# A nanobody against a PRD domain-containing protein

The target, a PRD domain-containing protein from Atopobiaceae: MERDELDERIEVLRSCGFVDDAQARELEGMAEALVRECGVSRESEVLATLVTHVAAALRRVREGEPITPLAPETLQDVRESPVYEEALRIQRELLDIISTELPDAEKDFVLVHVGGLLLSQANE

The starting nanobody: QVQLQESGGGLVQSGGSLRLSCAASRNLSDLLWAGWYRQAPGNQRELVASITSRGKTKYVDSVKGRFTISRDIAENTVYLQMNSLNPEDTAVYYCKGLFREGGDPNFYWGKGTQVTVSS

Residues are numbered sequentially along each chain, not by an antibody scheme. All structures and binding changes described here were predicted by computation, and none was observed in an experiment.

The site was largely helical, with a mostly nonpolar patch (target V12, L13, C16, F18 and T52) bordered by charged residues. The nanobody reached it mainly through CDR3, its third binding loop, with support from the other loops and the framework. This design served as the first lead.

## Round 1: R to K at position 100, P to F at position 105

Both mutations lay in CDR3, where R100 had no lasting partner and P105 rested on target F18 and T52. Predicted affinity decreased sharply, and the pair was dropped. No reliable complex emerged. Replacing the compact proline may have disturbed the loop, although its effect was not isolated.

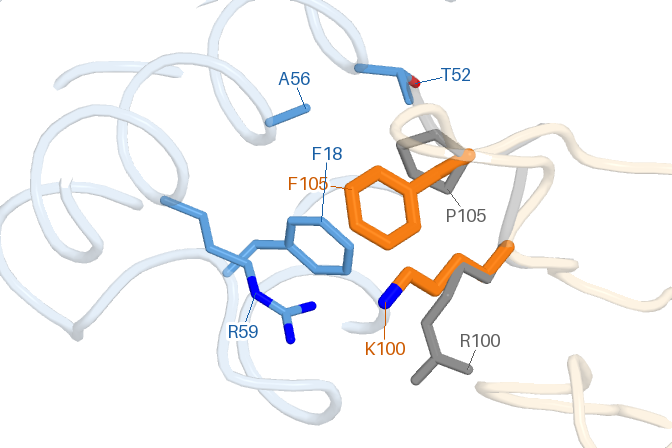
P to F at position 105 and R to K at position 100 are overlaid on the earlier pose, with old side chains gray, new ones orange and target F18, T52, A56 and R59 blue. Throughout, dashed lines are the polar contacts of just the one model drawn; only those that persist from model to model count as bonds in the text.

## Round 2: L to Y at position 32, L to F at position 98, D to F at position 104

Aromatic rings replaced L32, which touched target F18; L98, which grazed target V12, L13 and C16; and D104, which hydrogen-bonded to target H53 and formed a salt bridge with target R60. The set was expected to hurt greatly and was discarded. With no dependable structure, crowding and the loss of a charge pair were only possible causes.

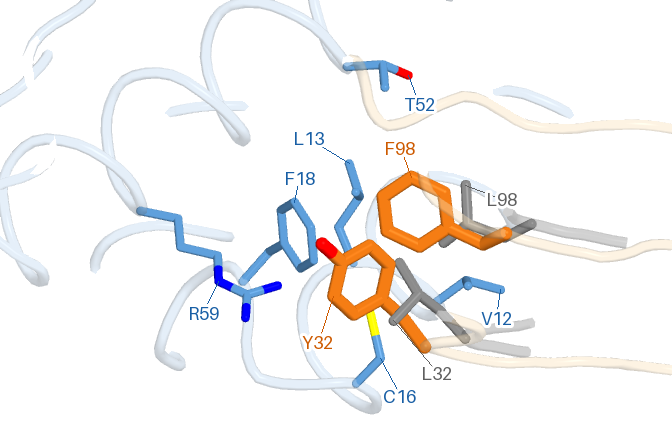
L to F at position 98 and L to Y at position 32 appear with target V12, L13, C16 and F18.

## Round 3: F to M at position 107

The ring of binder F107 lay against target R9 and V12. With methionine there, predicted affinity fell steeply, so phenylalanine stayed. The binding arrangement became uncertain, suggesting that a flexible chain could not stand in for a flat ring.

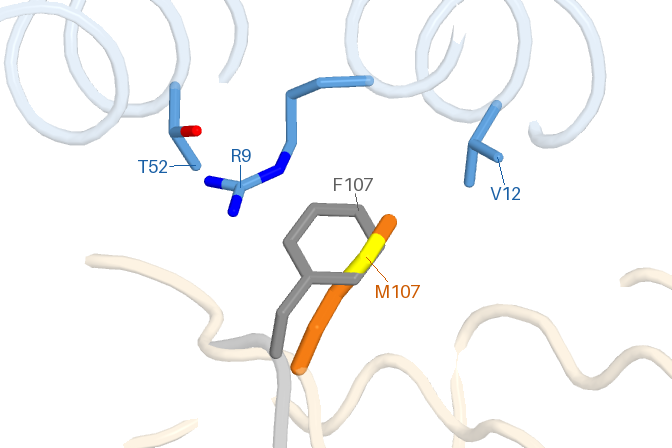
F to M at position 107 is shown beside target R9, V12 and T52.

## Round 4: K to D at position 58, L to Y at position 98, F to L at position 107

Binder K58, in CDR2, formed a salt bridge with target E11, while binder L98 and F107 both adjoined target V12. Changing all three brought a large decrease in predicted affinity, and the current lead stood. The variant could not be placed reliably. An acid facing E11, extra bulk at 98 or the missing ring at 107 could each have contributed.

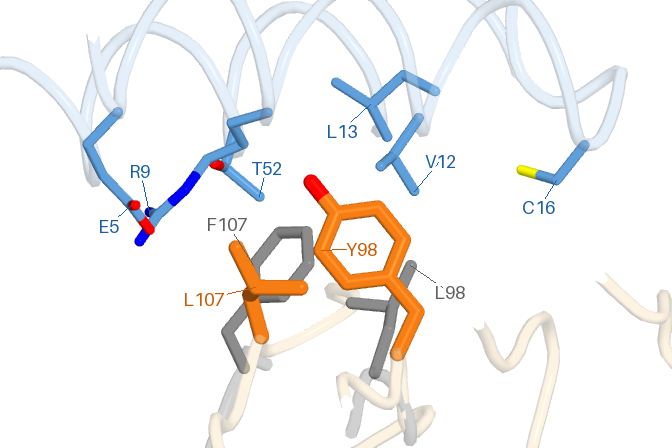
L to Y at position 98 and F to L at position 107 appear with target R9, V12, L13 and C16.

## Round 5: L to P at position 98, D to Y at position 104

Binder L98 skimmed the nonpolar patch, and D104 held target H53 and R60. Their replacement was expected to hurt severely and was not kept. No trustworthy pose resulted. Proline may have distorted the base of CDR3, and tyrosine could not supply aspartate's charge.

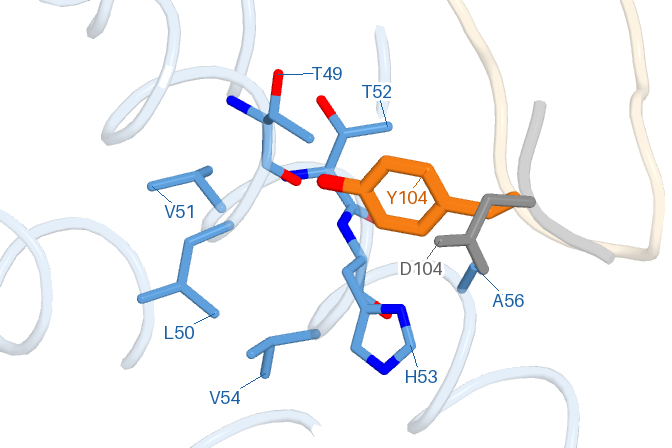
D to Y at position 104 is overlaid on the earlier pose near target T52, H53 and A56.

## Round 6: F to W at position 107

A larger ring replaced the phenylalanine lying on target R9 and V12. Predicted affinity increased, and the variant became the current lead.

W107 kept those partners and also packed against target T52 and hydrogen-bonded to it, probably profiting from the indole's broad face and NH donor. Nearby, binder K96 formed a salt bridge with target E5, and binder W109 engaged target E5 and E45. Binder W33 and Y37 lost their packing against target C16 and E8, respectively.

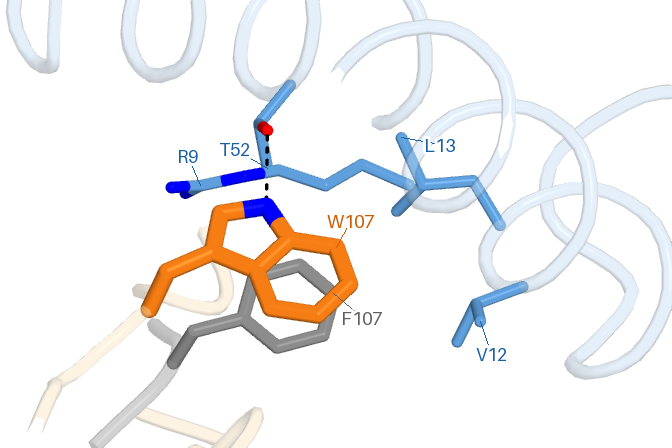
F to W at position 107 is shown with target R9, V12, L13 and T52.

## Round 7: L to I at position 98, D to L at position 104

Binder L98, at the fringe of the patch, gave way to its isomer, and D104, the partner of target H53 and R60, became nonpolar. Predicted affinity decreased greatly, and neither change was retained. No convincing complex formed. Since sizes changed little, lost polarity or altered branching seemed likelier causes than bulk.

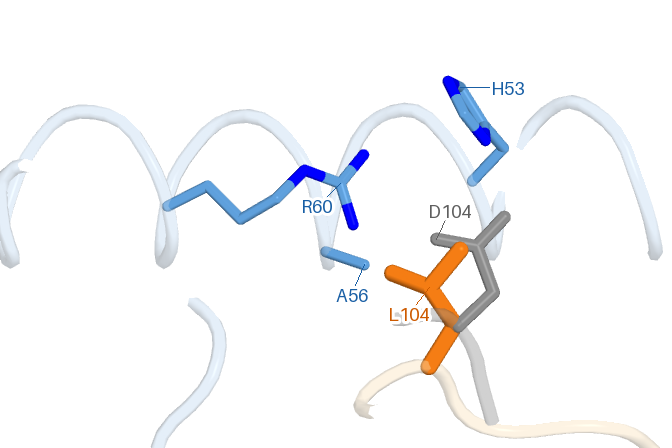
D to L at position 104 is overlaid on the earlier pose beside target H53, A56 and R60.

## Round 8: W to Y at position 33, K to N at position 58, W to F at position 107

Binder W33 touched target V12, binder K58 no longer had a steady partner, and W107 spanned target R9, V12 and T52. Together the mutations were expected to hurt, leaving the current lead in place. Y33 reached target V12 and C16, and N58 remained unengaged, but F107 lost T52, and the contacts of binder K96 and W109 with target E5 vanished. Undoing round 6 plausibly explained the decline.

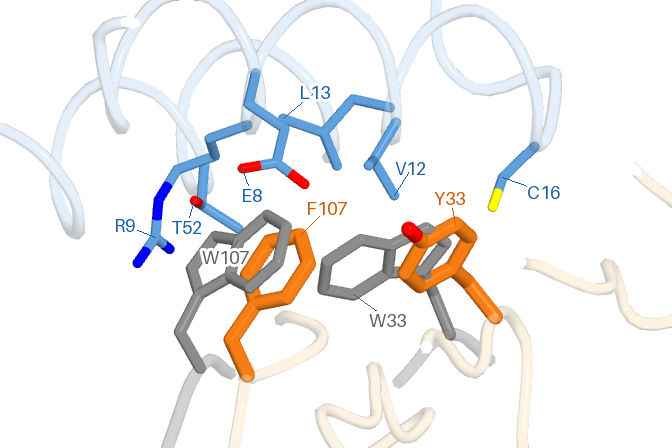
W to F at position 107 and W to Y at position 33 appear with target R9, V12, C16 and T52.

## Round 9: G to N at position 103, D to S at position 104

The backbone of binder G103 hydrogen-bonded to target R60, alongside the links from D104 to target H53 and R60. The pair increased predicted affinity and was carried forward. N103 preserved the backbone bond and added packing against target I67, while S104 merely rested on H53. The new packing may have outweighed the lost polar bonds; in this setting, the salt bridge was dispensable.

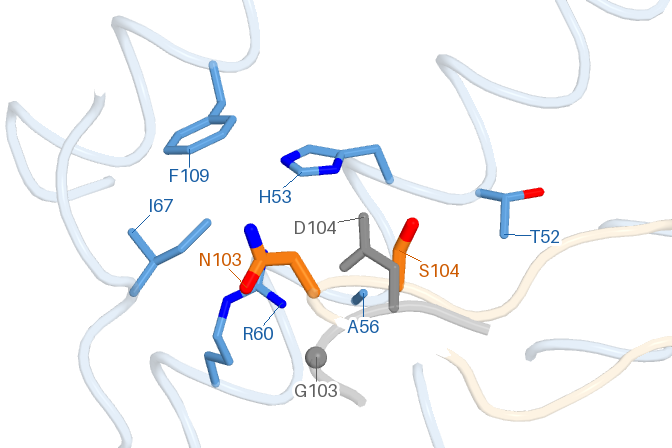
G to N at position 103 and D to S at position 104 appear with target H53, A56, R60 and I67.

## Round 10: L to G at position 98

This mutation removed a side chain that only brushed target V12, L13 and C16. A large drop in predicted affinity followed, and leucine was retained. The variant had no well-defined pose. Such light contacts hardly explained the loss, so leucine may have supported the shape of CDR3.

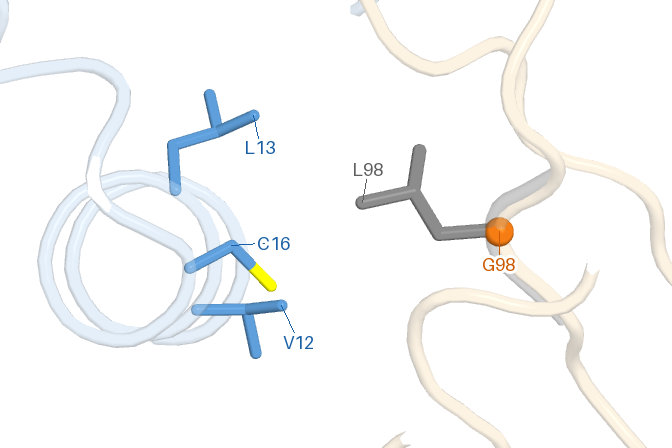
L to G at position 98 is overlaid on the earlier pose near target V12, L13 and C16.

## Round 11: R to G at position 54, K to S at position 56, S to D at position 104

Binder R54 and K56, in CDR2, had no consistent partners, and S104 lay against target H53. The combination was expected to help and became the current lead. Positions 54 and 56 stayed unengaged, while D104 recovered its bonds to target H53 and R60 and also touched target A56. Those contacts offered the simplest explanation, though an indirect contribution from CDR2 remained possible.

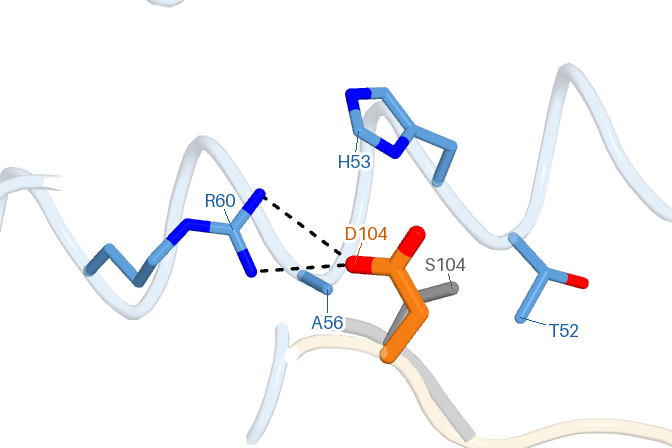
S to D at position 104 is shown with target T52, H53, A56 and R60.

## Round 12: W to Y at position 33, L to Q at position 98

Binder W33 leaned on target V12, which binder L98 also grazed. Predicted affinity fell heavily when both were changed, and the variant was set aside. Its placement was unreliable. Y33 had allowed a defined complex in round 8, so suspicion fell more on the polar glutamine beside a nonpolar patch.

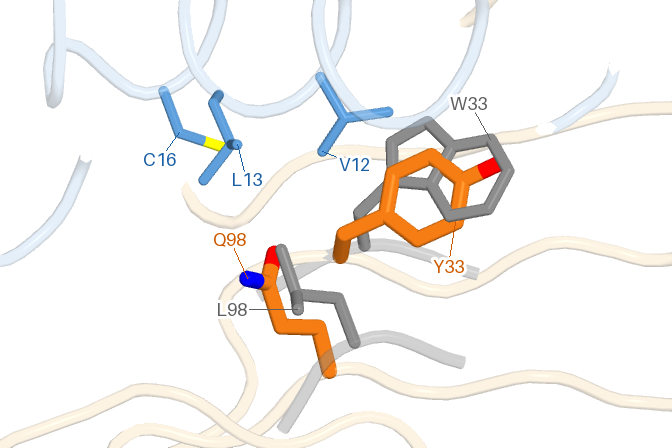
W to Y at position 33 and L to Q at position 98 appear with target V12, L13 and C16.

## Round 13: N to D at position 103

Binder N103 touched target I67 and bonded to target R60 through its backbone. Aspartate left predicted affinity essentially unchanged, and asparagine stayed. Both contacts persisted, presumably because neither depended on side-chain charge.

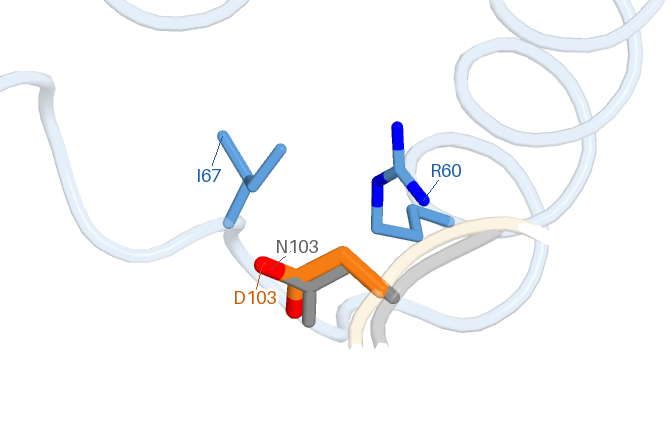
N to D at position 103 is shown beside target R60 and I67.

## Round 14: L to I at position 32, L to F at position 98, P to F at position 105

Binder L32 and P105 shared target F18, with P105 also on target T52 and L98 at the patch's edge. The three mutations were expected to hurt substantially and were abandoned.

I32 shifted to target C16, F98 met target L13, F18 and T52, and F105 met target F18 and A56. However, binder N103 lost target I67, and D104 no longer packed against target H53 and A56. The added rings may have filled the patch at the cost of displacing the neighboring stretch of loop.

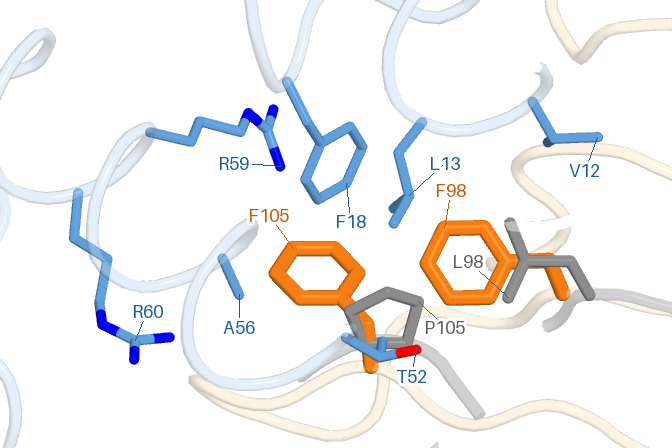
P to F at position 105 and L to F at position 98 appear with target L13, F18, T52 and A56.

## Round 15: K to L at position 96, N to Y at position 106

Binder K96 paired with target E5 but sat near the like charge of target R9; binder N106 had no stable contact. Predicted affinity increased, and both mutations entered the current lead.

L96 packed against R9, while Y106 found no steady partner. In the binder's framework, R45 took over the salt bridge to E5, Y37 also touched E5, and L47 touched target E8. Binder N103 lost target R60 and I67, and D104 lost its hydrogen bond to target H53. Relief of charge repulsion was a plausible cause of the gain, although neither mutation was tested alone.

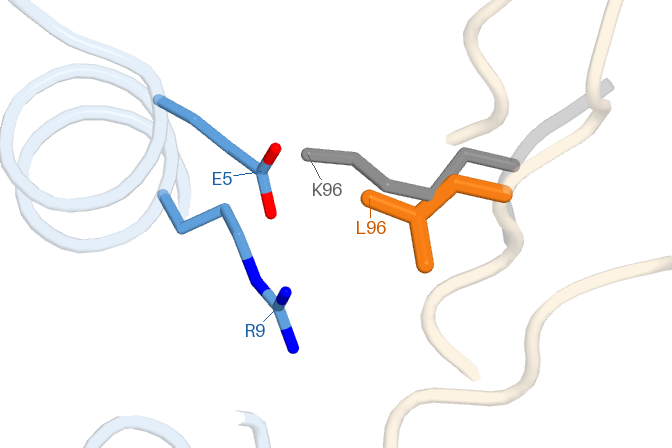
K to L at position 96 is shown with target E5 and R9.

## Round 16: P to T at position 105

Binder P105 now nestled among target L13, F18, T52 and A56. Threonine decreased predicted affinity sharply and was rejected. It retained only T52, and several framework contacts with target E5 and E8 disappeared. A partly polar side chain apparently could not replace the rigid, nonpolar ring.

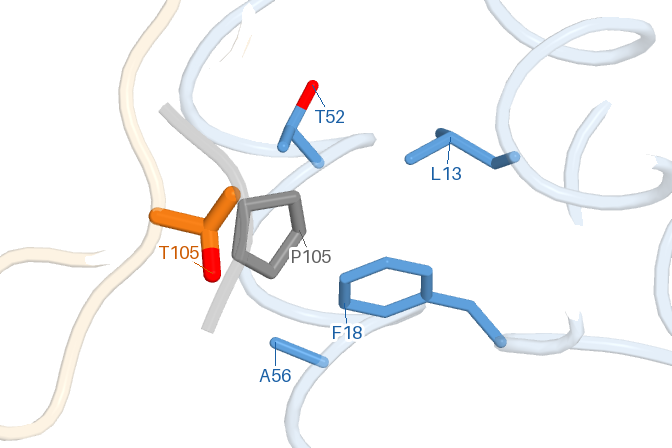
P to T at position 105 appears with target L13, F18, T52 and A56.

## Round 17: P to M at position 105

A longer nonpolar chain replaced the same proline against target L13, F18, T52 and A56. It was expected to hurt, though less than threonine, and proline remained. M105 kept all those partners and added target A55, but binder L98, N103 and D104 lost contacts with target L13, E65 and A56, respectively. Methionine probably matched the pocket's chemistry without preserving the loop's shape.

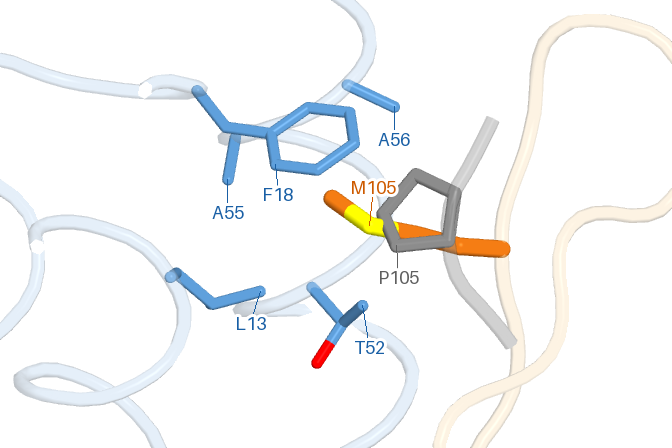
P to M at position 105 is shown with target L13, F18, T52, A55 and A56.

## The final design

The best design came from round 15: QVQLQESGGGLVQSGGSLRLSCAASRNLSDLLWAGWYRQAPGNQRELVASITSGGSTKYVDSVKGRFTISRDIAENTVYLQMNSLNPEDTAVYYCLGLFREGNDPYWYWGKGTQVTVSS

It differed from the start by G54, S56, L96, N103, Y106 and W107. Its predicted affinity was far higher, and its interface was modelled with confidence.

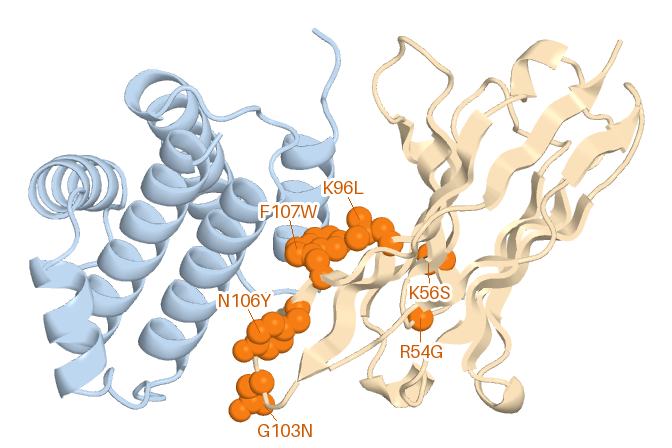
The whole final complex is shown with the target pale blue, the binder pale orange and side chains that differ from the start as orange spheres.

## What this target wants from a binder

The predictions favored a CDR3 closely fitted to the nonpolar patch. The clearest preferences were tryptophan at 107, covering target R9, V12 and L13 and hydrogen-bonding to target T52, and proline at 105, against target L13, F18, T52 and A56. Leucine was favored at 98: every variant lacking it fared far worse, although only glycine was tested alone.

Around this core, the evidence came mostly from combined mutations. It favored leucine over lysine at 96, beside target R9; asparagine or aspartate at 103; and a small polar residue at 104, probably best as aspartate, which ultimately paired with target R59 and R60. Binder L32 and W33 covered target F18 and V12, while framework Y37, R45, L47 and W109 met the target's acidic E5, E8 and E45.

The predictions argued against nonaromatic replacements at 107, polar or bulky ones at 105, and, less certainly, large hydrophobic residues at 104. Extra packing was not favored when bulky side chains at 98 or 105 gained it at the expense of neighboring loop contacts.